# Designing a minibinder against HypA

The target is the hydrogenase maturation factor HypA from Phycisphaerales: MHEFSLATSMVDLVKANCPEGEELESITIEAGPMRGIEPQAMQWAWEAATQHTPIAGCKLQLIQQPWKLHCPDCQTSFEADDMFTDCECGCDKTSPVDCDNLRLVRLTLKDKVGVSDS

The starting design is a 74-residue minibinder: SPKYKIVGAELKYTLDGKTYVIPEEIDPNVPQSDEENKEIMRKFINLKFEVRKMAAEIGAKSLSILITFEFIPQ

Backbone model:
């Protein structure tokens, strides 16, 4: 499943960036629109990929980036609702820019503080 | 040059089944040296001690400190 493969890649990103022995509360992943991520399926894939790892229970926050298109006539880039959007100048030869990224942008670490009963 | 900046720090606890979050404001536009990051941590550790005392008095549960790091592109 596409989302499960992405979740495995995200676990690898966490391993590369998280200090050993730290407890994770959540991560934030930024994903380009060409990734075609369905949010609920991504959450299920993340839970499955982490379930029997040291980061089980870590929450996933997903930021889906908008389409960014480049117009060759204007030499400009703009945000769009889909990849087929024409430039305001009328050009219909626009193309996506940086629309396939997958980036770990934030980690939230948790330090539990014990509470005495006495 | 640092690989990350601290963009959030908060205390989280549960009292009577409700979760409470006390955020610490951190200006993400101010450059953070290693010394400034340490000072933020010291401030939060001191707050942790005071909140732990209060939490024991009021019966709060699940006390934890949450620290959020934002990665700086290299």
């Amino acid at each position: 499943m596409h989302e499960f493969s992405l979740a495995t890649s995200m676990v690898d990103l966490v391993k590369a960036n998280c200090p050993e022995g730290e407890e994770l509360e959540s991560i934030t992943i930024e994903a380009g629109p060409m990734r075609g991520i369905e949010p609920q399926a991504m959450q299920w894939a993340w839970e499955a990929a982490t379930q029997h790892t040291p980061i089980a229970g870590c929450k996933l926050q997903l930021i889906q980036q908008p389409w960014k298109l480049h117009c060759p006539d204007c030499q400009t880039s703009f945000e769009a609702d889909d990849m087929f959007t024409d430039c305001e100048c009328g050009c219909d030869k626009t193309s996506p820019v940086d629309c396939d990224n997958l980036r770990l942008v934030r980690l939230t670490l948790k330090d539990k503080v014990g509470v005495s009963d006495s | 040059s640092p690989k990350y900046k601290i963009v959030g720090a908060e205390l989280k606890y549960t009292l009577d089944g409700k979760t409470y979050v006390i955020p610490e404001e951190i200006d993400p536009n101010v450059p953070q040296s290693d010394e400034e990051n340490k000072e933020i941590m010291r401030k939060f550790i001191n707050l942790k001690f005071e909140v732990r005392k209060m939490a024991a008095e009021i019966g709060a549960k699940s006390l934890s400190i949450l620290i959020t790091f934002e990665f700086i592109p290299q």

Every structure and every effect on binding described here comes from computation, not from experiment.

Trial 1. V7I+F71S gives a predicted loss against the starting design, which is the first baseline. The swaps add a methyl group in the binder's first strand and replace an aromatic ring in its third strand with a small polar side chain. Neither design is placed reliably on the target, so contacts cannot explain the difference.

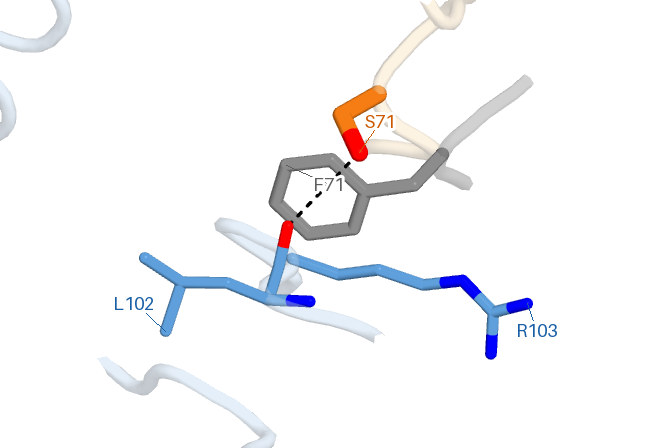
F71S near target L102 and R103, with the old binder overlaid on the new pose, the old side chain in gray, the new one in orange and target residues in blue. Only one of the repeated predictions is pictured each time, with dashes for its possible hydrogen bonds; the discussion ignores those that don't recur across predictions.

Trial 2. I67G+F69D+E70Y is a predicted loss. All three swaps lie in the binder's third strand, and the binding mode stays uncertain. Glycine and aspartate are poor strand formers, so putting them in place of large hydrophobic residues may weaken the fold itself.

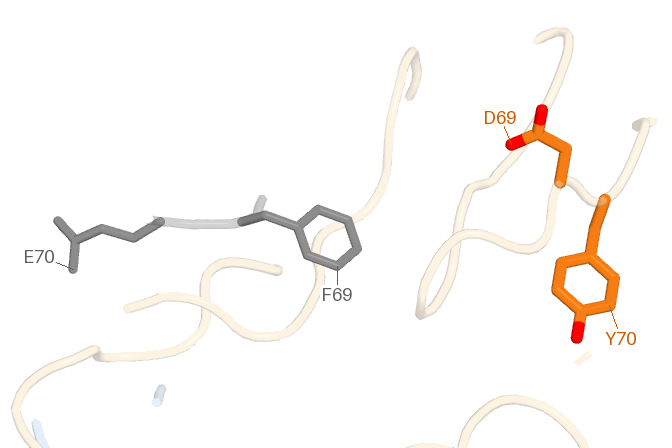
E70Y and F69D, with the old binder overlaid on the new pose and no target residue near enough to draw.

Trial 3. With K48F+I65R+E70D, the prediction is essentially unchanged. The binder's helix trades a charge for a ring, while its third strand gains an arginine and has an acid shortened. No dependable pose emerges, so the tie says little about these positions, and the baseline stays.

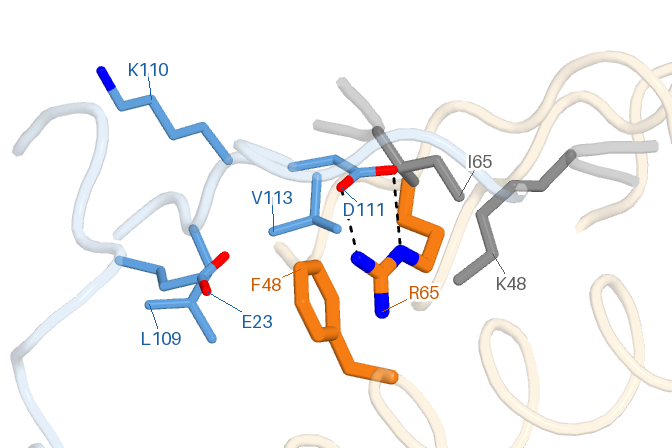
I65R and K48F, with target E23, L109, K110, D111 and V113.

Trial 4. I65D+E70K brings a predicted loss. In the third strand, a branched hydrophobic residue becomes an acid and an existing negative charge is reversed. There are no trustworthy contacts to compare, though aspartate generally supports a strand less well than isoleucine.

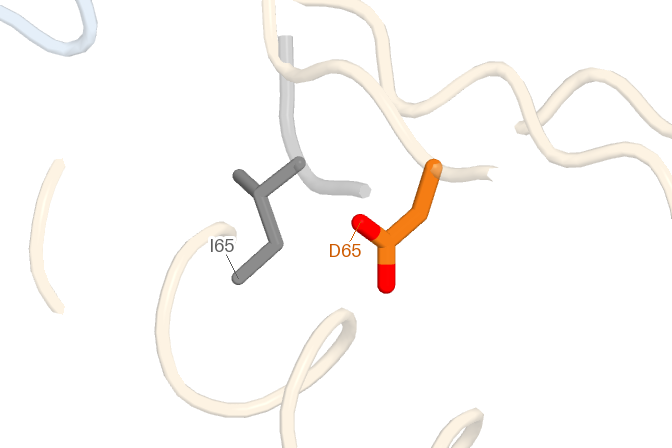
I65D, with the old binder overlaid on the new pose and no target residue within drawing range.

Trial 5. L66I+F69L+F71S also comes out as a predicted loss. The third strand gives up both phenylalanines, and the placement on the target is still unresolved. F71S has now appeared in two losing variants, but always alongside other swaps.

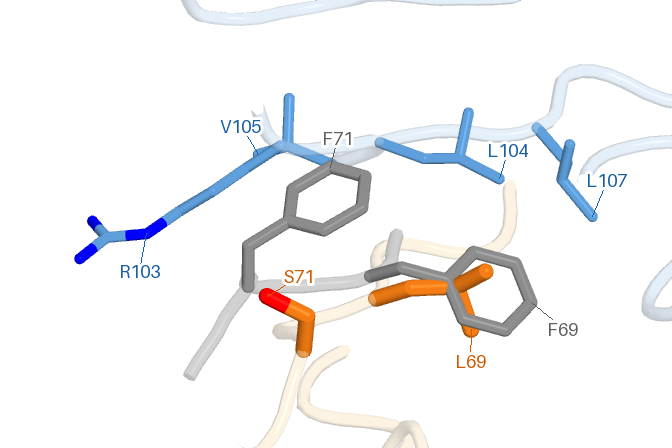
F71S and F69L near target R103, L104, V105 and L107, with the old binder overlaid on the new pose.

Trial 6. F71D alone produces a predicted loss, which isolates the position: this binder does better with phenylalanine there than with a short acid. Without a reliable pose, we cannot tell whether the ring serves the fold or the interface.

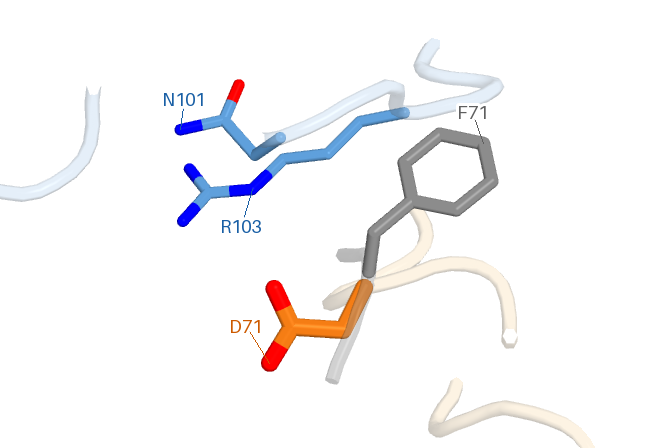
F71D near target N101 and R103, with the old binder overlaid on the new pose.

Trial 7. For K48D+A60V+L63V, the result is a predicted loss. The swaps reverse a charge on the binder's helix and put branched side chains in the following loop and early in the third strand. The complex remains too uncertain to suggest a cause.

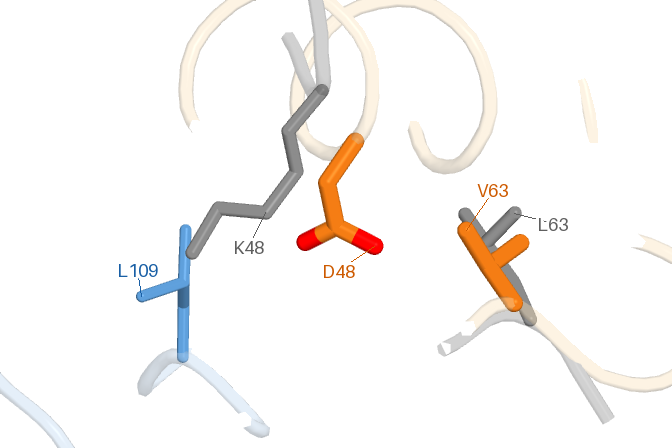
K48D and L63V near target L109, with the old binder overlaid on the new pose.

Trial 8. K48Q+R52Q+L66M leads to a predicted loss. Two positive charges on one face of the binder's helix become neutral, and a strand leucine becomes the more flexible methionine. Again there is no well-defined interface to interpret, and the starting design remains the baseline.

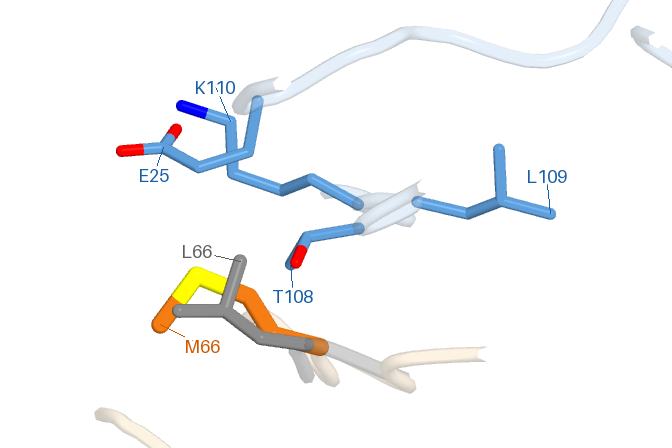
L66M, with target E25, T108, L109 and K110.

Trial 9. K48E+R52K+L63A delivers a large predicted gain and becomes the baseline. The binder now has a defined pose, with its third strand paired along the target strand that includes V105, L107 and L109. On the binder's helix, K52 forms a salt bridge with target D111 and rests against V113. Binder A63 also touches V113, and its small size may let the chains approach more closely. Binder E48 contacts D111 too, but its negative charge lies near both that residue and target E22, which should be repulsive. The gain belongs to the set, and does not show that each swap helps.

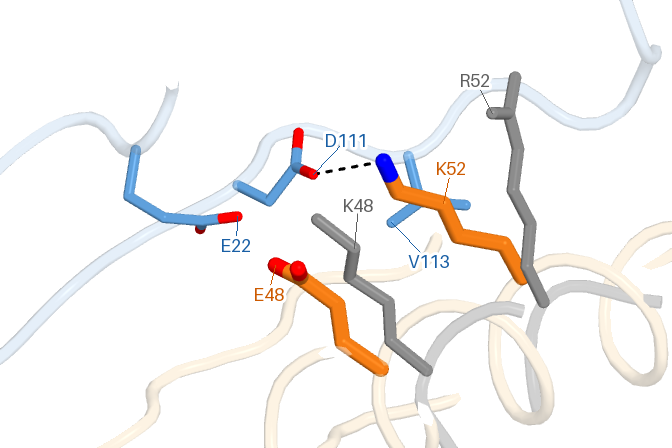
R52K and K48E near target E22, D111 and V113, with the old binder overlaid on the new pose.

Trial 10. K52M+T68E causes a large predicted loss. In the baseline, binder K52 pairs with target D111, while binder T68 hydrogen-bonds to T108 and lies against R106. After the swaps, the pose is no longer reliable. Methionine cannot form the salt bridge, and glutamate lacks threonine's short, strand-friendly shape, so either could be responsible.

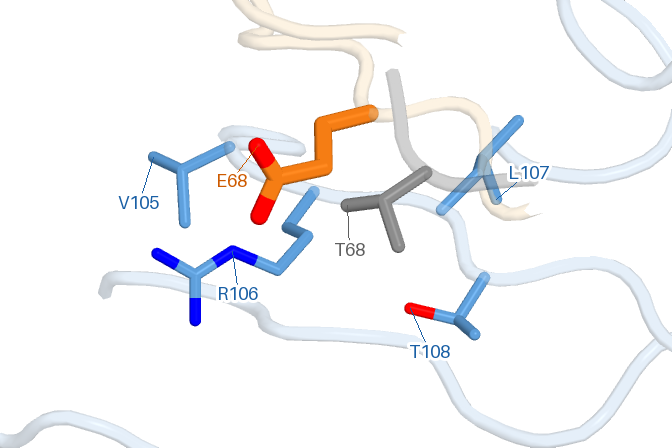
T68E near target V105, R106, L107 and T108, with the variant overlaid on the baseline pose.

Trial 11. K52Y+L66F+F71L is likewise a large predicted loss, and the defined pose disappears. Tyrosine removes the charge facing target D111, and phenylalanine adds bulk where binder L66 met T108 and K110. Leucine replaces the F71 ring, which spread across the target from L104 to L107. Lost charge pairing and a poorer fit are both plausible causes.

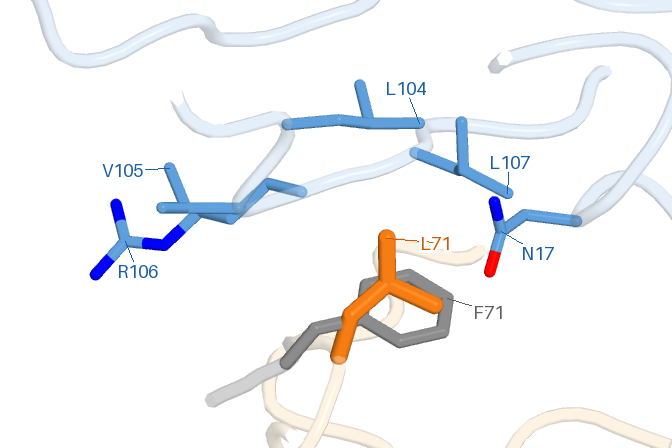
F71L, with target N17, L104, V105, R106 and L107.

Trial 12. A56E+I67V yields a predicted loss. Binder A56, in the helix, had no persistent target contact, whereas I67 both packed against target L109 and hydrogen-bonded to it through the backbone. The variant has no dependable pose. A shorter side chain at 67 may pack less well, but the added acid could also disturb the helix or its surroundings.

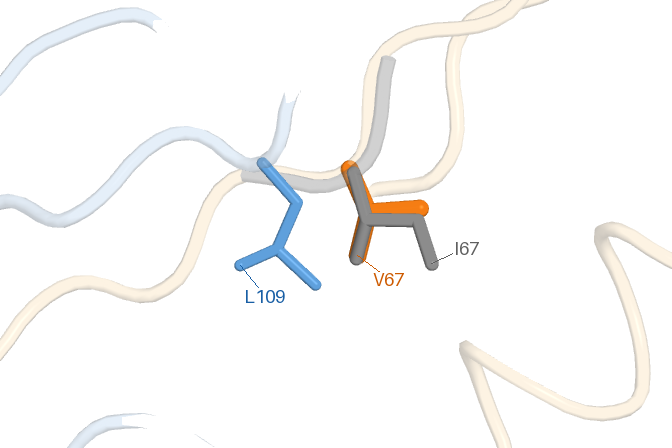
I67V beside target L109.

Trial 13. A56G+A60K+F71A results in a large predicted loss, with the placement again uncertain. Glycine tends to destabilize a helix, and lysine enlarges a loop residue that only grazed target V115. Alanine can still make the backbone hydrogen bond that binder F71 made with V105, but cannot cover the surface from L104 to L107. That missing ring is a likely contributor, although it is not tested separately.

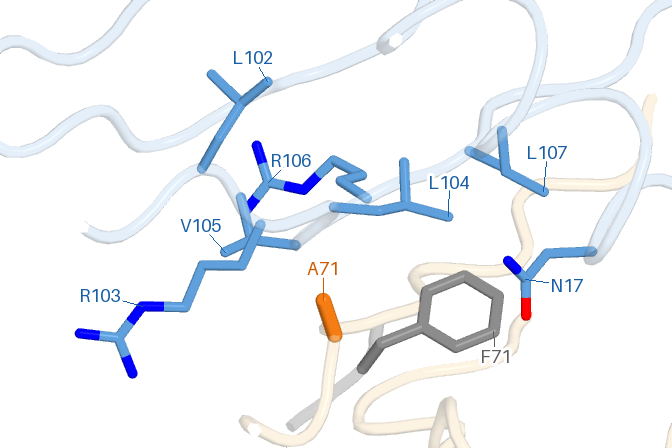
F71A near target N17 and the stretch from L102 to L107, with the variant overlaid on the baseline pose.

Trial 14. Q32K+S64P earns a predicted gain, and both swaps enter the baseline. Binder position 32 sits in a loop with no lasting target contact before or after, and position 64 only brushes D111 as either serine or proline. The differences appear elsewhere: binder I45 picks up target L109, F71 reaches N17 while leaving R106, and I65 leaves V113. Proline may stiffen the beginning of the third strand, and lysine may improve the overall charge balance, but the direct contacts do not explain the gain.

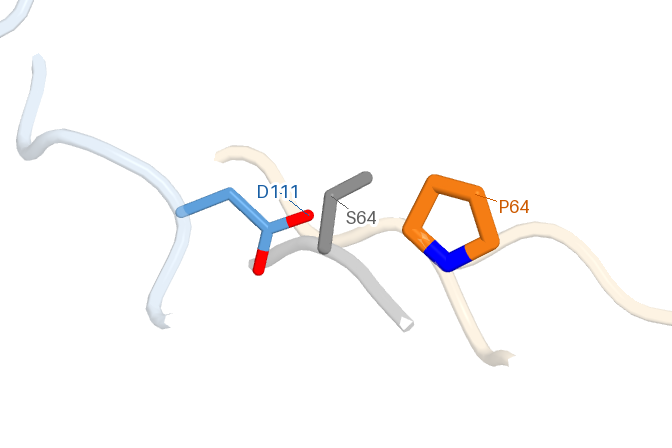
S64P beside target D111.

Trial 15. I45Q+F69L+F71I incurs a large predicted loss. On the helix, binder I45 had packed against target P19, E22 and L109, whereas glutamine makes only glancing contact with E22 and D111. Binder L69 keeps its backbone bond to L107 and its packing on L109, and adds contact with P19 and L107. Binder I71 keeps its backbone bond to V105 but no longer reaches N17. The pose shifts, and Y4 in the binder's first strand loses its packing on R103 and L104 and its hydrogen bond to the L104 backbone. Strand pairing alone thus seems insufficient: the larger hydrophobic side chains probably help set the binder's position.

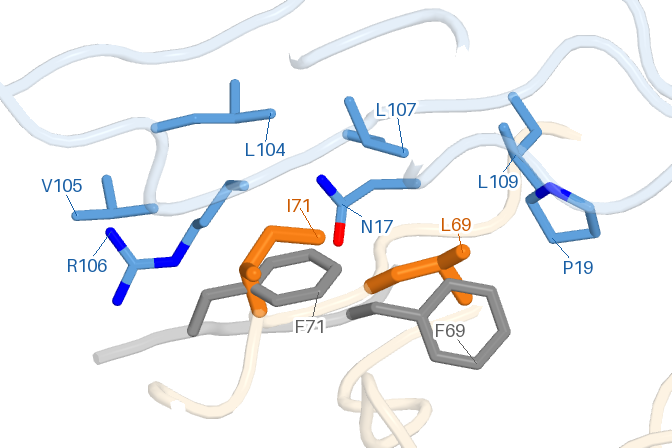
F71I and F69L, with target N17, P19, L104, V105, R106, L107 and L109.

Trial 16. The single swap M41N gives a large predicted loss. Binder M41 extended from the helix to pack on P19 in a target loop, and with asparagine there is no convincing pose. A proline ring offers a nonpolar surface, suited to a long hydrophobic partner rather than a short amide. Asparagine is also a weaker helix former, so both packing and fold may suffer.

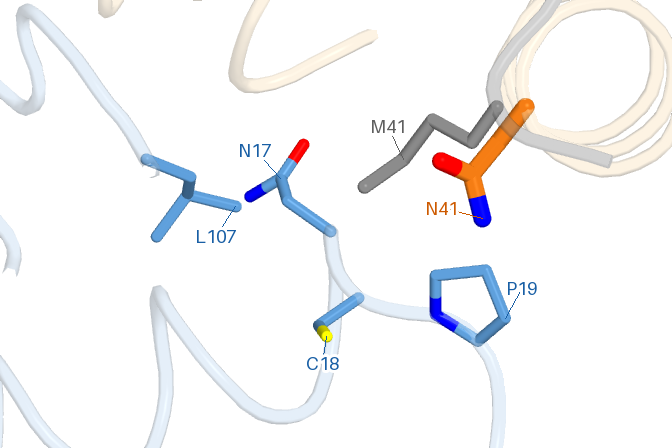
M41N near target N17, C18, P19 and L107, with the variant overlaid on the baseline pose.

Trial 17. E70Q+P73I ends in a large predicted loss. Near the far end of the third strand, binder E70 had formed a salt bridge with target R106, and P73 had rested against R103. The variant cannot be placed reliably. Glutamine keeps the length of glutamate but not its charge, and isoleucine gives up proline's backbone restraint. Either change might loosen this end of the interface.

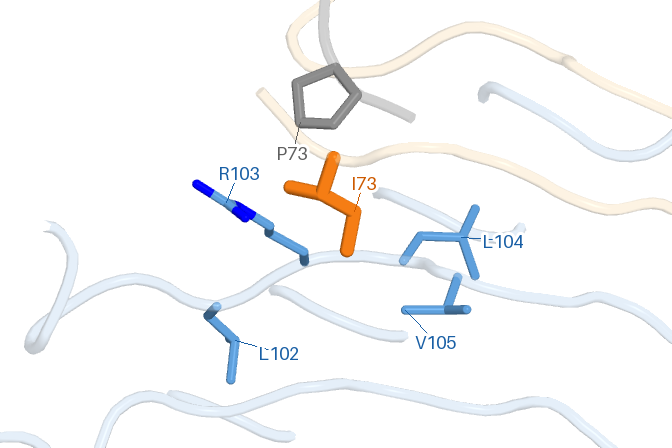
P73I near target L102, R103, L104 and V105, with the variant overlaid on the baseline pose.

Trial 18. E48K makes a predicted gain and is carried forward. In the previous baseline, binder E48 packed on target K112 and hydrogen-bonded to its backbone, but sat close to the like charge of D111. Lysine gives up those contacts, forms salt bridges with E22 and D111, and packs on D111. Nearby, binder K52 adds packing on D111, and A60 and A63 gain backbone bonds to V115 and V113, although I65 loses a backbone bond to D111. Turning repulsion into attraction is the likely benefit. The swap restores the starting residue, suggesting that trial 9 succeeded through R52K, L63A or both, in spite of K48E.

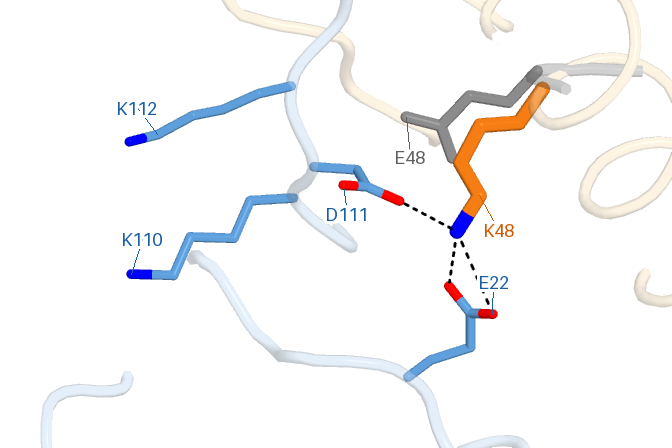
E48K, with target E22, K110, D111 and K112.

Trial 19. A63L+I67V+E70M comes with a large predicted loss. Binder L63 lacks the backbone bond that alanine made with target V113 and only skims D111. Binder M70 barely meets V105 and R106, and the salt bridge to R106 is gone. Binder V67 keeps both the backbone bond and the packing with L109, so the visible damage lies at the other two positions. On the helix, K48 loses its salt bridge to D111, and both K48 and K52 lose their packing there. The bulkier leucine may push this region apart, but its effect cannot be separated from the other swaps.

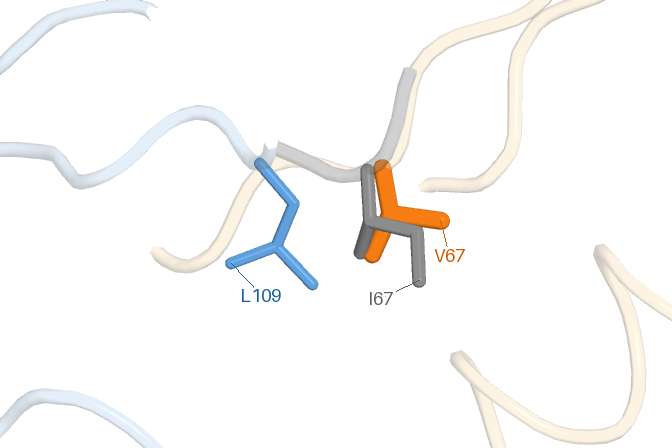
I67V next to target L109.

The best design overall is the baseline from trial 18. It differs from the start by Q32K+R52K+L63A+S64P, a large predicted gain with a confidently modelled interface.

Its sequence is: SPKYKIVGAELKYTLDGKTYVIPEEIDPNVPKSDEENKEIMRKFINLKFEVKKMAAEIGAKSAPILITFEFIPQ

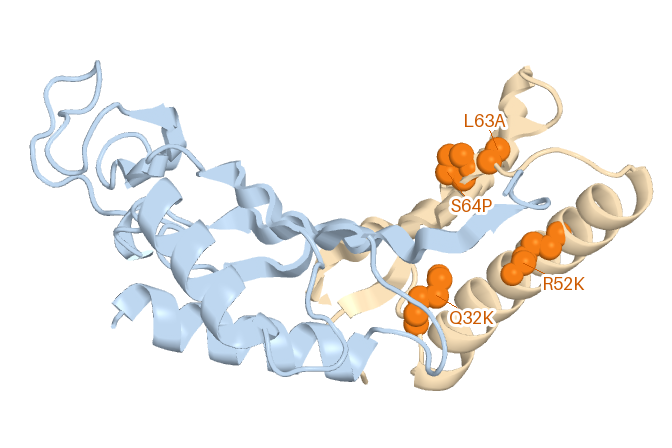
The final complex, with the target in pale blue, the binder in pale orange and the side chains that differ from the start as orange spheres.

For this target, the predictions favor a binder strand that pairs along the target's strand and the loop after it. Binder F71, F69, I67, I65, A63 and A60 form backbone hydrogen bonds with target V105, L107, L109, D111, V113 and V115, respectively. Hydrophobic side chains accompany this pairing, with I65 against D111 through V113, I67 and F69 against L109, and the F71 ring across L104 to L107. Binder Y4 and P73 cover the end near target R103, while M41 and I45 on the helix present nonpolar surfaces to P19.

Around this core, the predictions favor complementary polar groups: lysine at binder 48 facing target E22 and D111, lysine at 52 facing D111, glutamate at 70 facing R106, and threonine at 68 bonding to T108. A small residue at 63 also appears preferable. They argue against an acid at 48, a short polar residue at 41, smaller side chains at 71, and removing the charge at 52 or 70. The evidence is most direct for positions 41 and 48, which were swapped singly in a defined complex, while the other preferences rest mainly on modelled contacts and combined swaps.